Student: Which surface of the target does the binder cover?

Tutor: Two strands and their connecting loop, on a carboxypeptidase regulatory-like domain-containing protein from Oxalobacteraceae. Every structure and binding outcome here is predicted rather than measured.

Student: The target sequence is MQIPVAGAAPSEVTSGQATYISGGVGSDEAAEMKSMASRYALEVVSVVKTEPREEYTADFRILIRDKTGKTVVDAVSEGPFFLANLPDGSYQVEAIQNDLRKLQRVLIKKGTHQRLVFVWPR

The starting 66-residue minibinder is MIIKIKKGNKKIIIYEKGGIVYIEKEYIDDDDPEDYIRYIDINVSNFDSDEEIIETVKEFVKELLA

Co-folded model of the target and the binder:
Amino acid sequence: MQIPVAGAAPSEVTSGQATYISGGVGSDEAAEMKSMASRYALEVVSVVKTEPREEYTADFRILIRDKTGKTVVDAVSEGPFFLANLPDGSYQVEAIQNDLRKLQRVLIKKGTHQRLVFVWPR
Amino acid sequence: MIIKIKKGNKKIIIYEKGGIVYIEKEYIDDDDPEDYIRYIDINVSNFDSDEEIIETVKEFVKELLA
């Protein structure tokens, strides 16, 4: 019995010791990204303020630097969800959308998961 | 049991459910709308001892309150 490959899952990218995957455009892909999220140490979600609630937004750039200032991830997210695994340590995560930049320091620790939600103005 | 920590405009909530320790933080600043939300899940089954879990929680709380 041949198992059909019905559409590719989002592809992981490896950059040195970092691995990441992004996506979530559309309800099916968003659900898939949410179901995978616990397998990654870092989940970055991007939303824009709207009434009555925030809406997912895509087209943001993620830069992750280690404590020496070295860029270990530089990617344009392919959707509102960006999932990454990194070696344990402290990192700076910079998200860039349009002319706005948001910067958060994160601690990555094996055996944990964190979701960082960046909230952009309208 | 829910532990709530409030320091200035930082609010952290810590609780355990189903073998996972959850740490949640919102930054609330009416004058500076740097809005972000942080959720941390610590799965106790991934750790070898209660001491490692406690130390991990302390590290994240220290980071969030810095």

How do they meet?

Tutor: The binder's fourth strand pairs, backbone to backbone, with target His113, Arg115, Val117 and Val119. Its helix lies against target Leu107, Lys109 and Thr112.

Student: Binder Asp35, on that strand, salt-bridges target Lys49 and pairs with Val119. What does D35I do?

Tutor: It ranks lower. Both links disappear, suggesting that isoleucine anchors this strand end poorly.

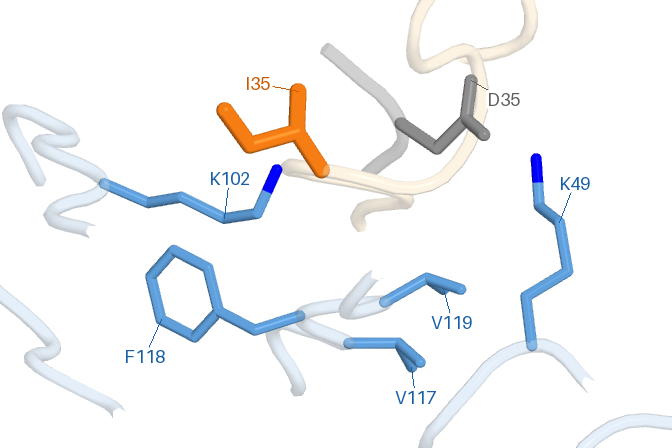
D35I near target Lys49 and Val119, with the old side chain gray, the new orange and target residues blue. Throughout, dashed lines are the polar contacts of just the one model drawn; the text goes by what most predictions agree on, which may be fewer bonds.

Student: And Y39I? The tyrosine pairs with target Arg115 and rests against it.

Tutor: Computed binding goes up, so Y39I is kept. Backbone pairing survives, and binder Tyr36 gains contact with target Leu116, perhaps because isoleucine suits a strand.

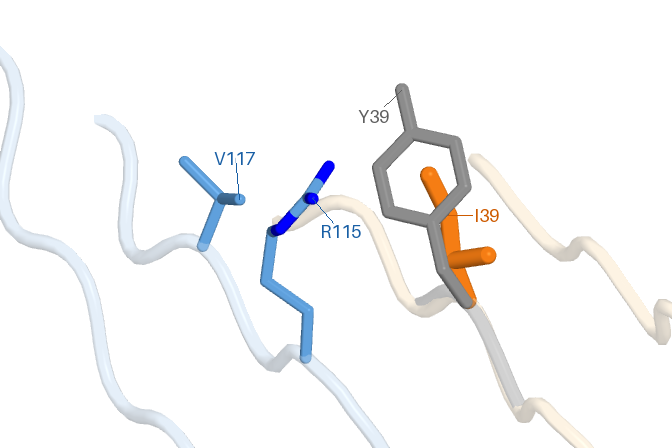
Y39I beside target Arg115 and Val117.

Student: What about I37V, R38Q, T56S and F60Y? Ile37 touches target Val117, Arg38 hydrogen-bonds to target Gln104, Arg105 and Gln114, and both helix residues touch target Lys109.

Tutor: This mutant ranks far lower. Gln38 misses target Arg105's backbone and Ser56 hardly reaches Lys109, although Tyr60 adds hydrogen bonds. No single substitution can be blamed.

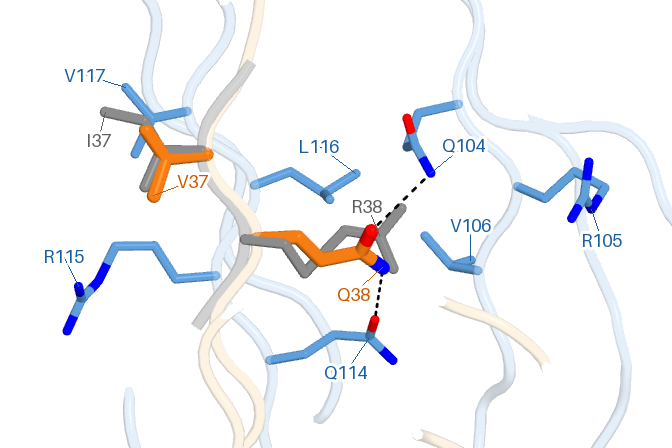
R38Q and I37V near target Gln104, Gln114 and Val117.

Student: Take Y36F, I40S, E63Q and A66L. The originals respectively touch target Gln104 and Leu116, touch Gln114, salt-bridge Arg105 and graze Arg105.

Tutor: Computed binding drops sharply. New hydrogen bonds to target Gln114 and Val106 apparently cannot replace the lost packing and salt bridge.

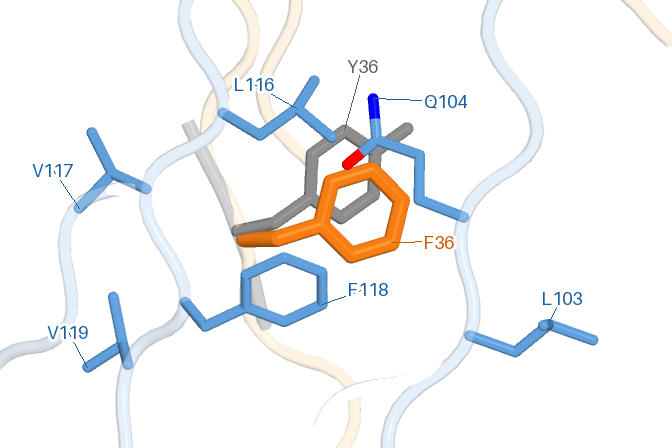
Y36F near target Gln104 and Leu116.

Student: How about Y36F, R38F, D41E and E59D? Tyr36 and Arg38 meet target Leu116, Asp41 pairs with target His113, and Glu59 salt-bridges target Lys109.

Tutor: They are predicted to weaken binding. Phe38 cannot make arginine's hydrogen bonds, and the shorter Asp59 loses the bridge; either could matter.

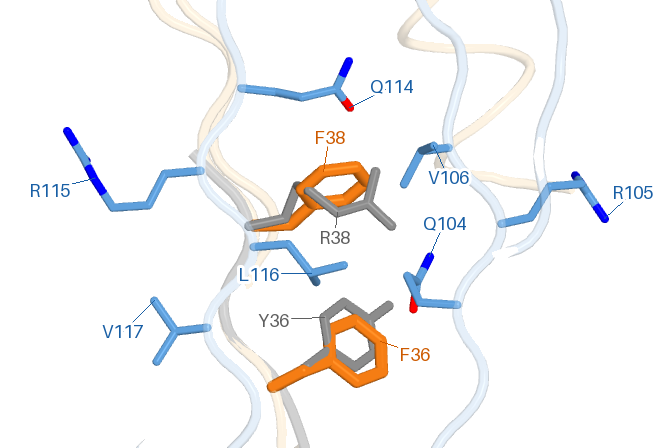
R38F and Y36F near target Gln104, Gln114 and Leu116.

Student: And E34A, D41L, E59V and A66S, where the originals reach target Gln104, His113, Lys109 and, faintly, Arg105?

Tutor: The mutant ranks lower. Ser66 hydrogen-bonds to target Arg105, but losing the polar links of binder Glu34 and Glu59 may outweigh that.

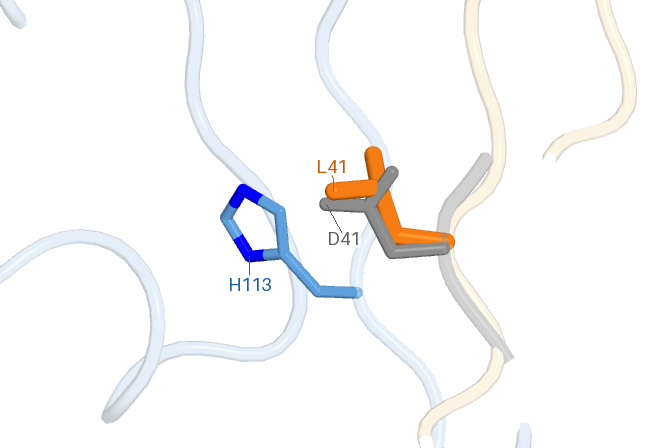
D41L beside target His113.

Student: What does R38I do alone, given the arginine's hydrogen bonds to target Gln104, Arg105 and Gln114?

Tutor: Computed binding goes down. Isoleucine lies against both glutamines and target Leu116 without those bonds, which seem useful in this design.

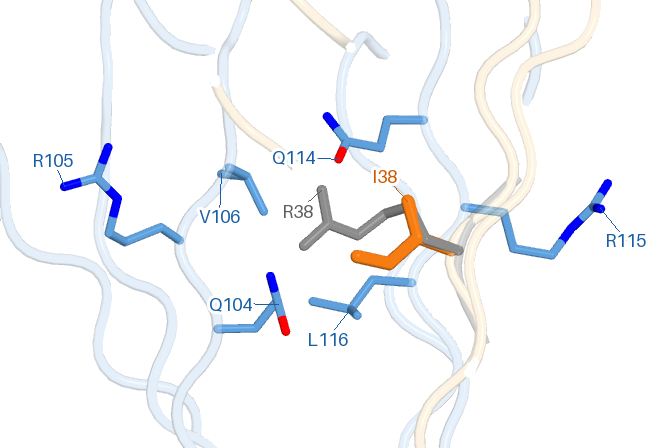
R38I near target Gln104, Arg105 and Gln114.

Student: And Y36L, replacing the ring against target Gln104 and Leu116?

Tutor: It ranks lower. Leucine trades target Leu116 for Phe118, and binder Arg38 loses its bond to Gln104, possibly reflecting a poorer fit among these neighbours.

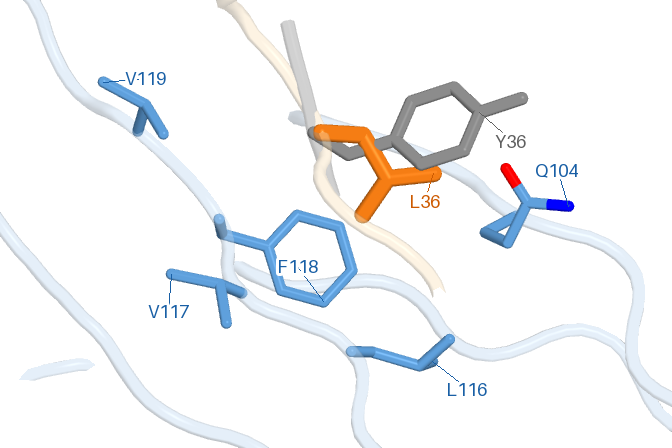
Y36L near target Gln104, Leu116 and Phe118.

Student: Consider D35E, Y36F, I39R and F60E. The strand residues meet target Lys49, Leu116 and Arg115, while Phe60 covers target Leu107, Lys109 and Thr112.

Tutor: Predicted binding weakens greatly. The Lys49 bridge goes, and Glu60 keeps only Leu107 while bonding to target Gln114. Charge may suit that partly nonpolar patch badly.

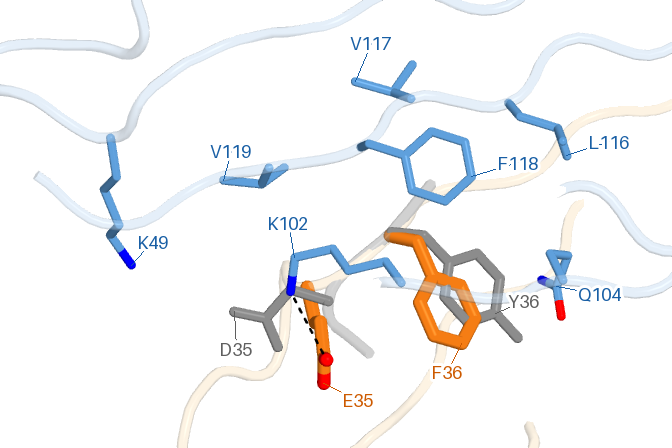
D35E and Y36F near target Lys49, Gln104 and Val119.

Student: What of D35V, at the aspartate linking target Lys49 and Val119?

Tutor: It ranks lower. Like isoleucine, valine loses both links, so branching near the backbone may fit badly here.

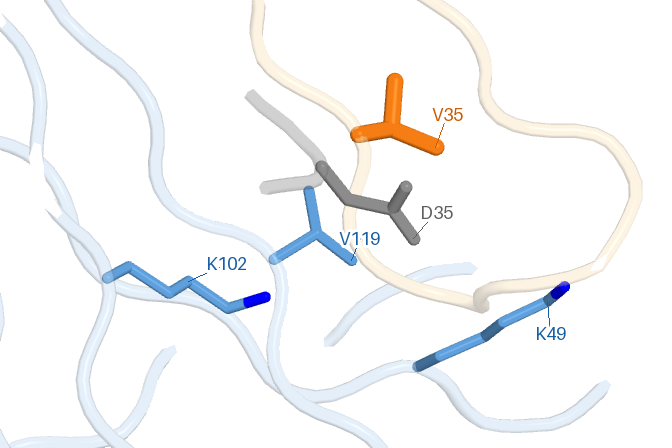
D35V near target Lys49, Lys102 and Val119.

Student: And I42V, N43Q, F47A and E63K? Ile42 and Phe47 touch target Thr112, Asn43 grazes target Gly111, and Glu63 bridges to target Arg105.

Tutor: Computed binding falls steeply. The binder shifts, Ala47 loses steady contact, and Lys63 reaches target Ser90 instead. Lost loop packing and charge reversal could both contribute.

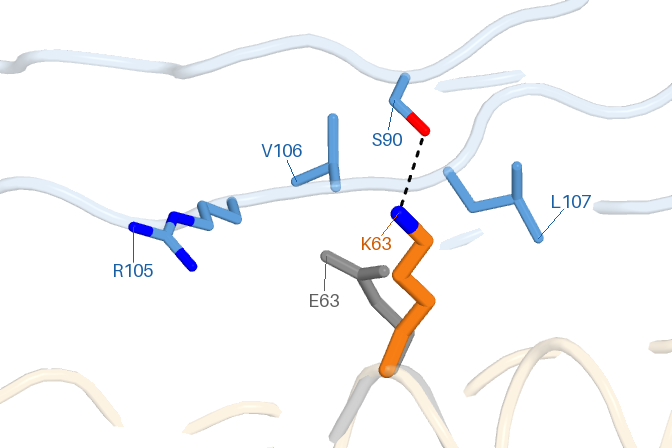
E63K near target Ser90, Arg105 and Leu107.

Student: What about F60I alone, where the ring covers target Leu107, Lys109 and Thr112?

Tutor: That ranks far lower. Isoleucine only brushes Leu107 and Thr112, suggesting that this patch needs the ring's reach and breadth as well as its hydrophobicity.

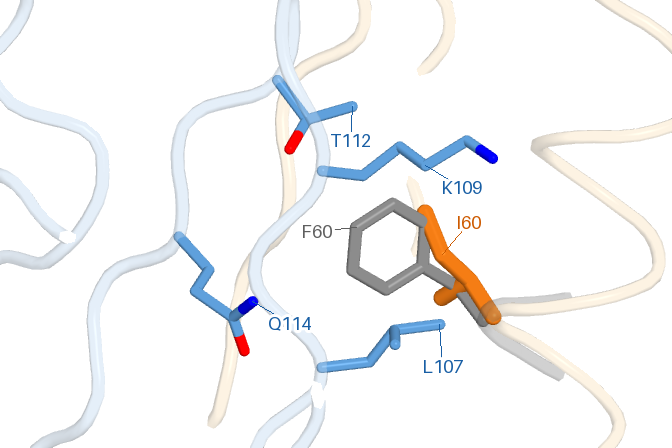
F60I near target Leu107, Lys109 and Thr112.

Student: How do Y27N, E34H, F60K and E63Q fare? Tyr27 has no steady contact; the others meet target Gln104, Leu107 and Arg105.

Tutor: They rank far lower. The binder cannot be placed reliably, so contacts offer no explanation.

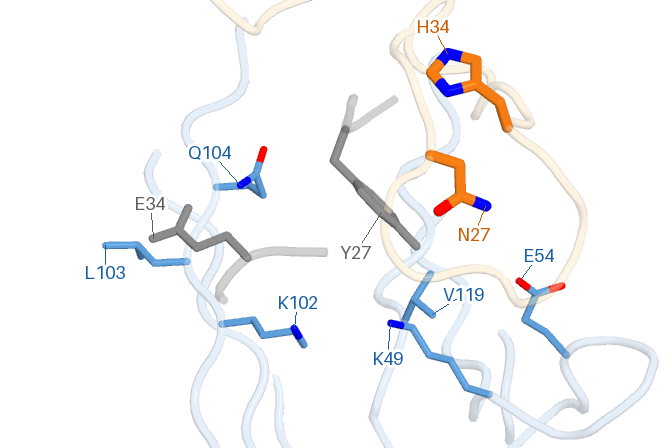
E34H and Y27N overlaid on the earlier design's pose, near target Lys49 and Gln104.

Student: And P33E, E34I, Y36L and D41Q? The loop residues hydrogen-bond to target Lys102 and Gln104, Tyr36 touches target Gln104 and Leu116, and Asp41 pairs with target His113.

Tutor: They are predicted to strengthen binding greatly, and all join the best design so far. Leu36 contacts target Gln104, Leu116, Val117 and Phe118. Binder Glu33 and Asp29 salt-bridge target Lys49, and binder Tyr27 replaces Arg38 in bonding to Gln104. Since Y36L alone ranks lower, any benefit from leucine probably depends on its neighbours.

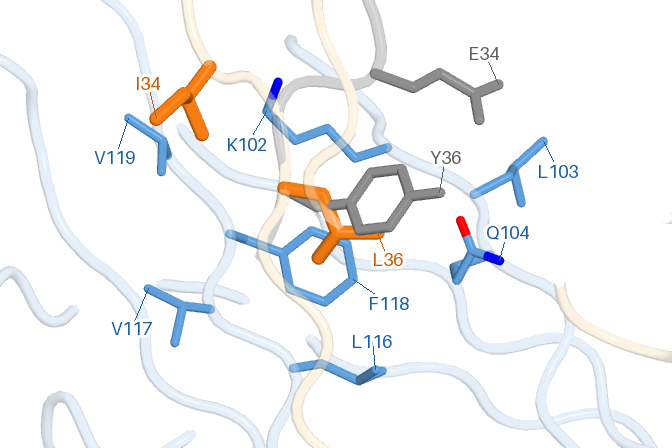
Y36L and E34I near target Gln104, Leu116 and Phe118.

Student: From there, what about E33Q, I37M, I42H and E63Y? The originals meet target Lys49, Val117, Thr112 and, for Glu63, Val106 and Leu107.

Tutor: This mutant ranks far lower. No dependable arrangement emerges, leaving the cause unclear.

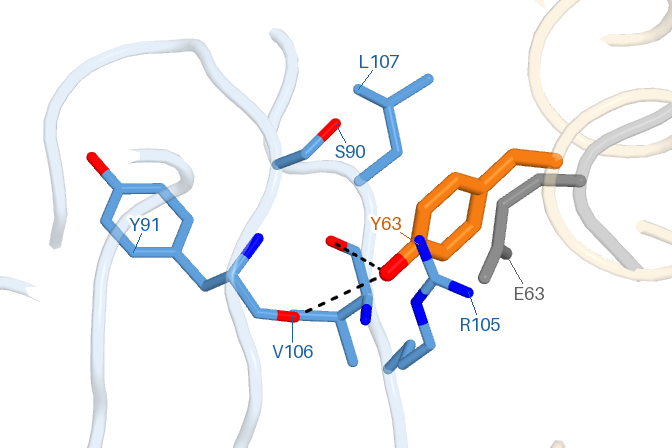
E63Y near target Arg105, Val106 and Leu107.

Student: And Y27K, N46K, F60Q and E63T? Tyr27 bonds to target Gln104, Asn46 to target Gly111, and both helix residues touch target Leu107.

Tutor: Computed binding goes down. Both hydrogen bonds vanish, and Gln60 exchanges ring packing for bonds to target Leu107 and Gln114, perhaps only partial compensation.

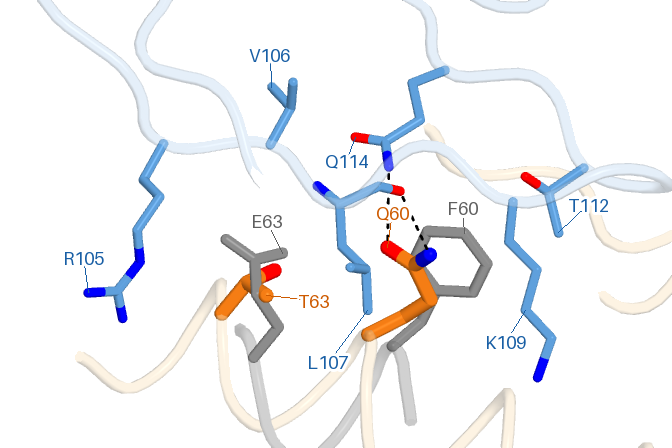
F60Q and E63T near target Leu107 and Gln114.

Student: What does R38I do now, with the arginine bonding to target Arg105 and Gln114 and resting on Gln104 and Leu116?

Tutor: The ranking is essentially unchanged. Isoleucine touches both glutamines, and binder Glu63 regains its Arg105 bridge. Arginine may matter less once binder Tyr27 holds Gln104.

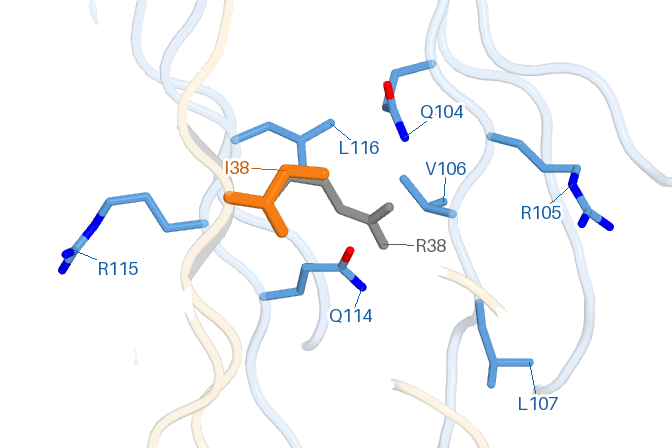
R38I near target Gln104, Gln114 and Leu116.

Student: And D35W, I37W, R38H and T56Q? The originals respectively salt-bridge target Lys102, pair with Val117, bond to Arg105 and Gln114, and touch Lys109.

Tutor: Computed binding stays about level, so these are not kept. Both tryptophans preserve backbone pairing, His38 bonds to target Gln104 and Gln114, and Gln56 to target Lys109. Intact pairing may explain the tolerance.

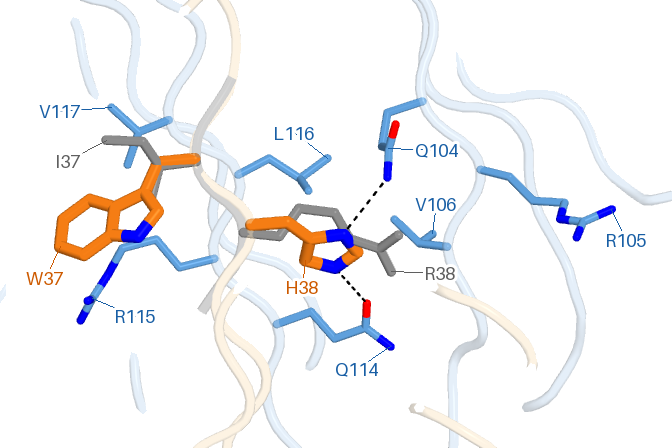
R38H and I37W near target Gln104, Gln114 and Val117.

Student: Which design comes out best overall?

Tutor: The one carrying P33E, E34I, Y36L, Y39I and D41Q, which ranks far higher than the start and has a confidently predicted interface: MIIKIKKGNKKIIIYEKGGIVYIEKEYIDDDDEIDLIRIIQINVSNFDSDEEIIETVKEFVKELLA

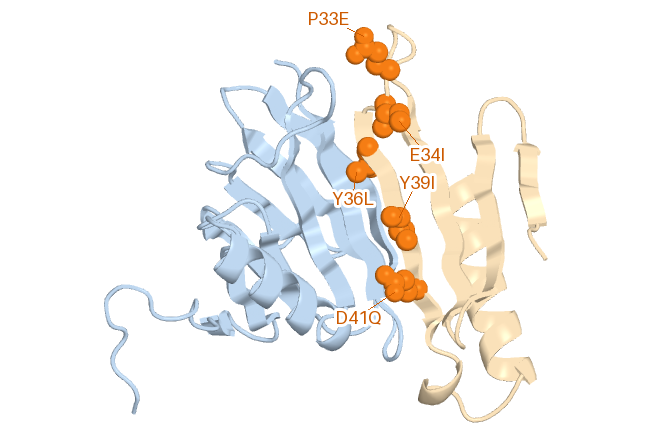
The final complex, with the target pale blue, the binder pale orange and substituted side chains as orange spheres.

Student: So what does this target want from a binder?

Tutor: The predictions favor a strand whose positions 35, 37, 39 and 41 pair with the target's backbone from Val119 to His113. They favor acidic side chains facing target Lys49, Lys102 and Lys109, and binder Leu36 against target Leu116 and Phe118, provided its accompanying substitutions are present. Binder Tyr27 and Asn46 supply hydrogen bonds, while Ile42 and Phe47 cover the target's loop. Position 38 does best with arginine in the earlier setting but is more tolerant in the final one.

On the helix, they favor Phe60's broad ring over target Leu107, Lys109 and Thr112. They argue against shrinking that ring, putting isoleucine or valine at binder position 35, or combining substitutions that strip away packing and salt bridges.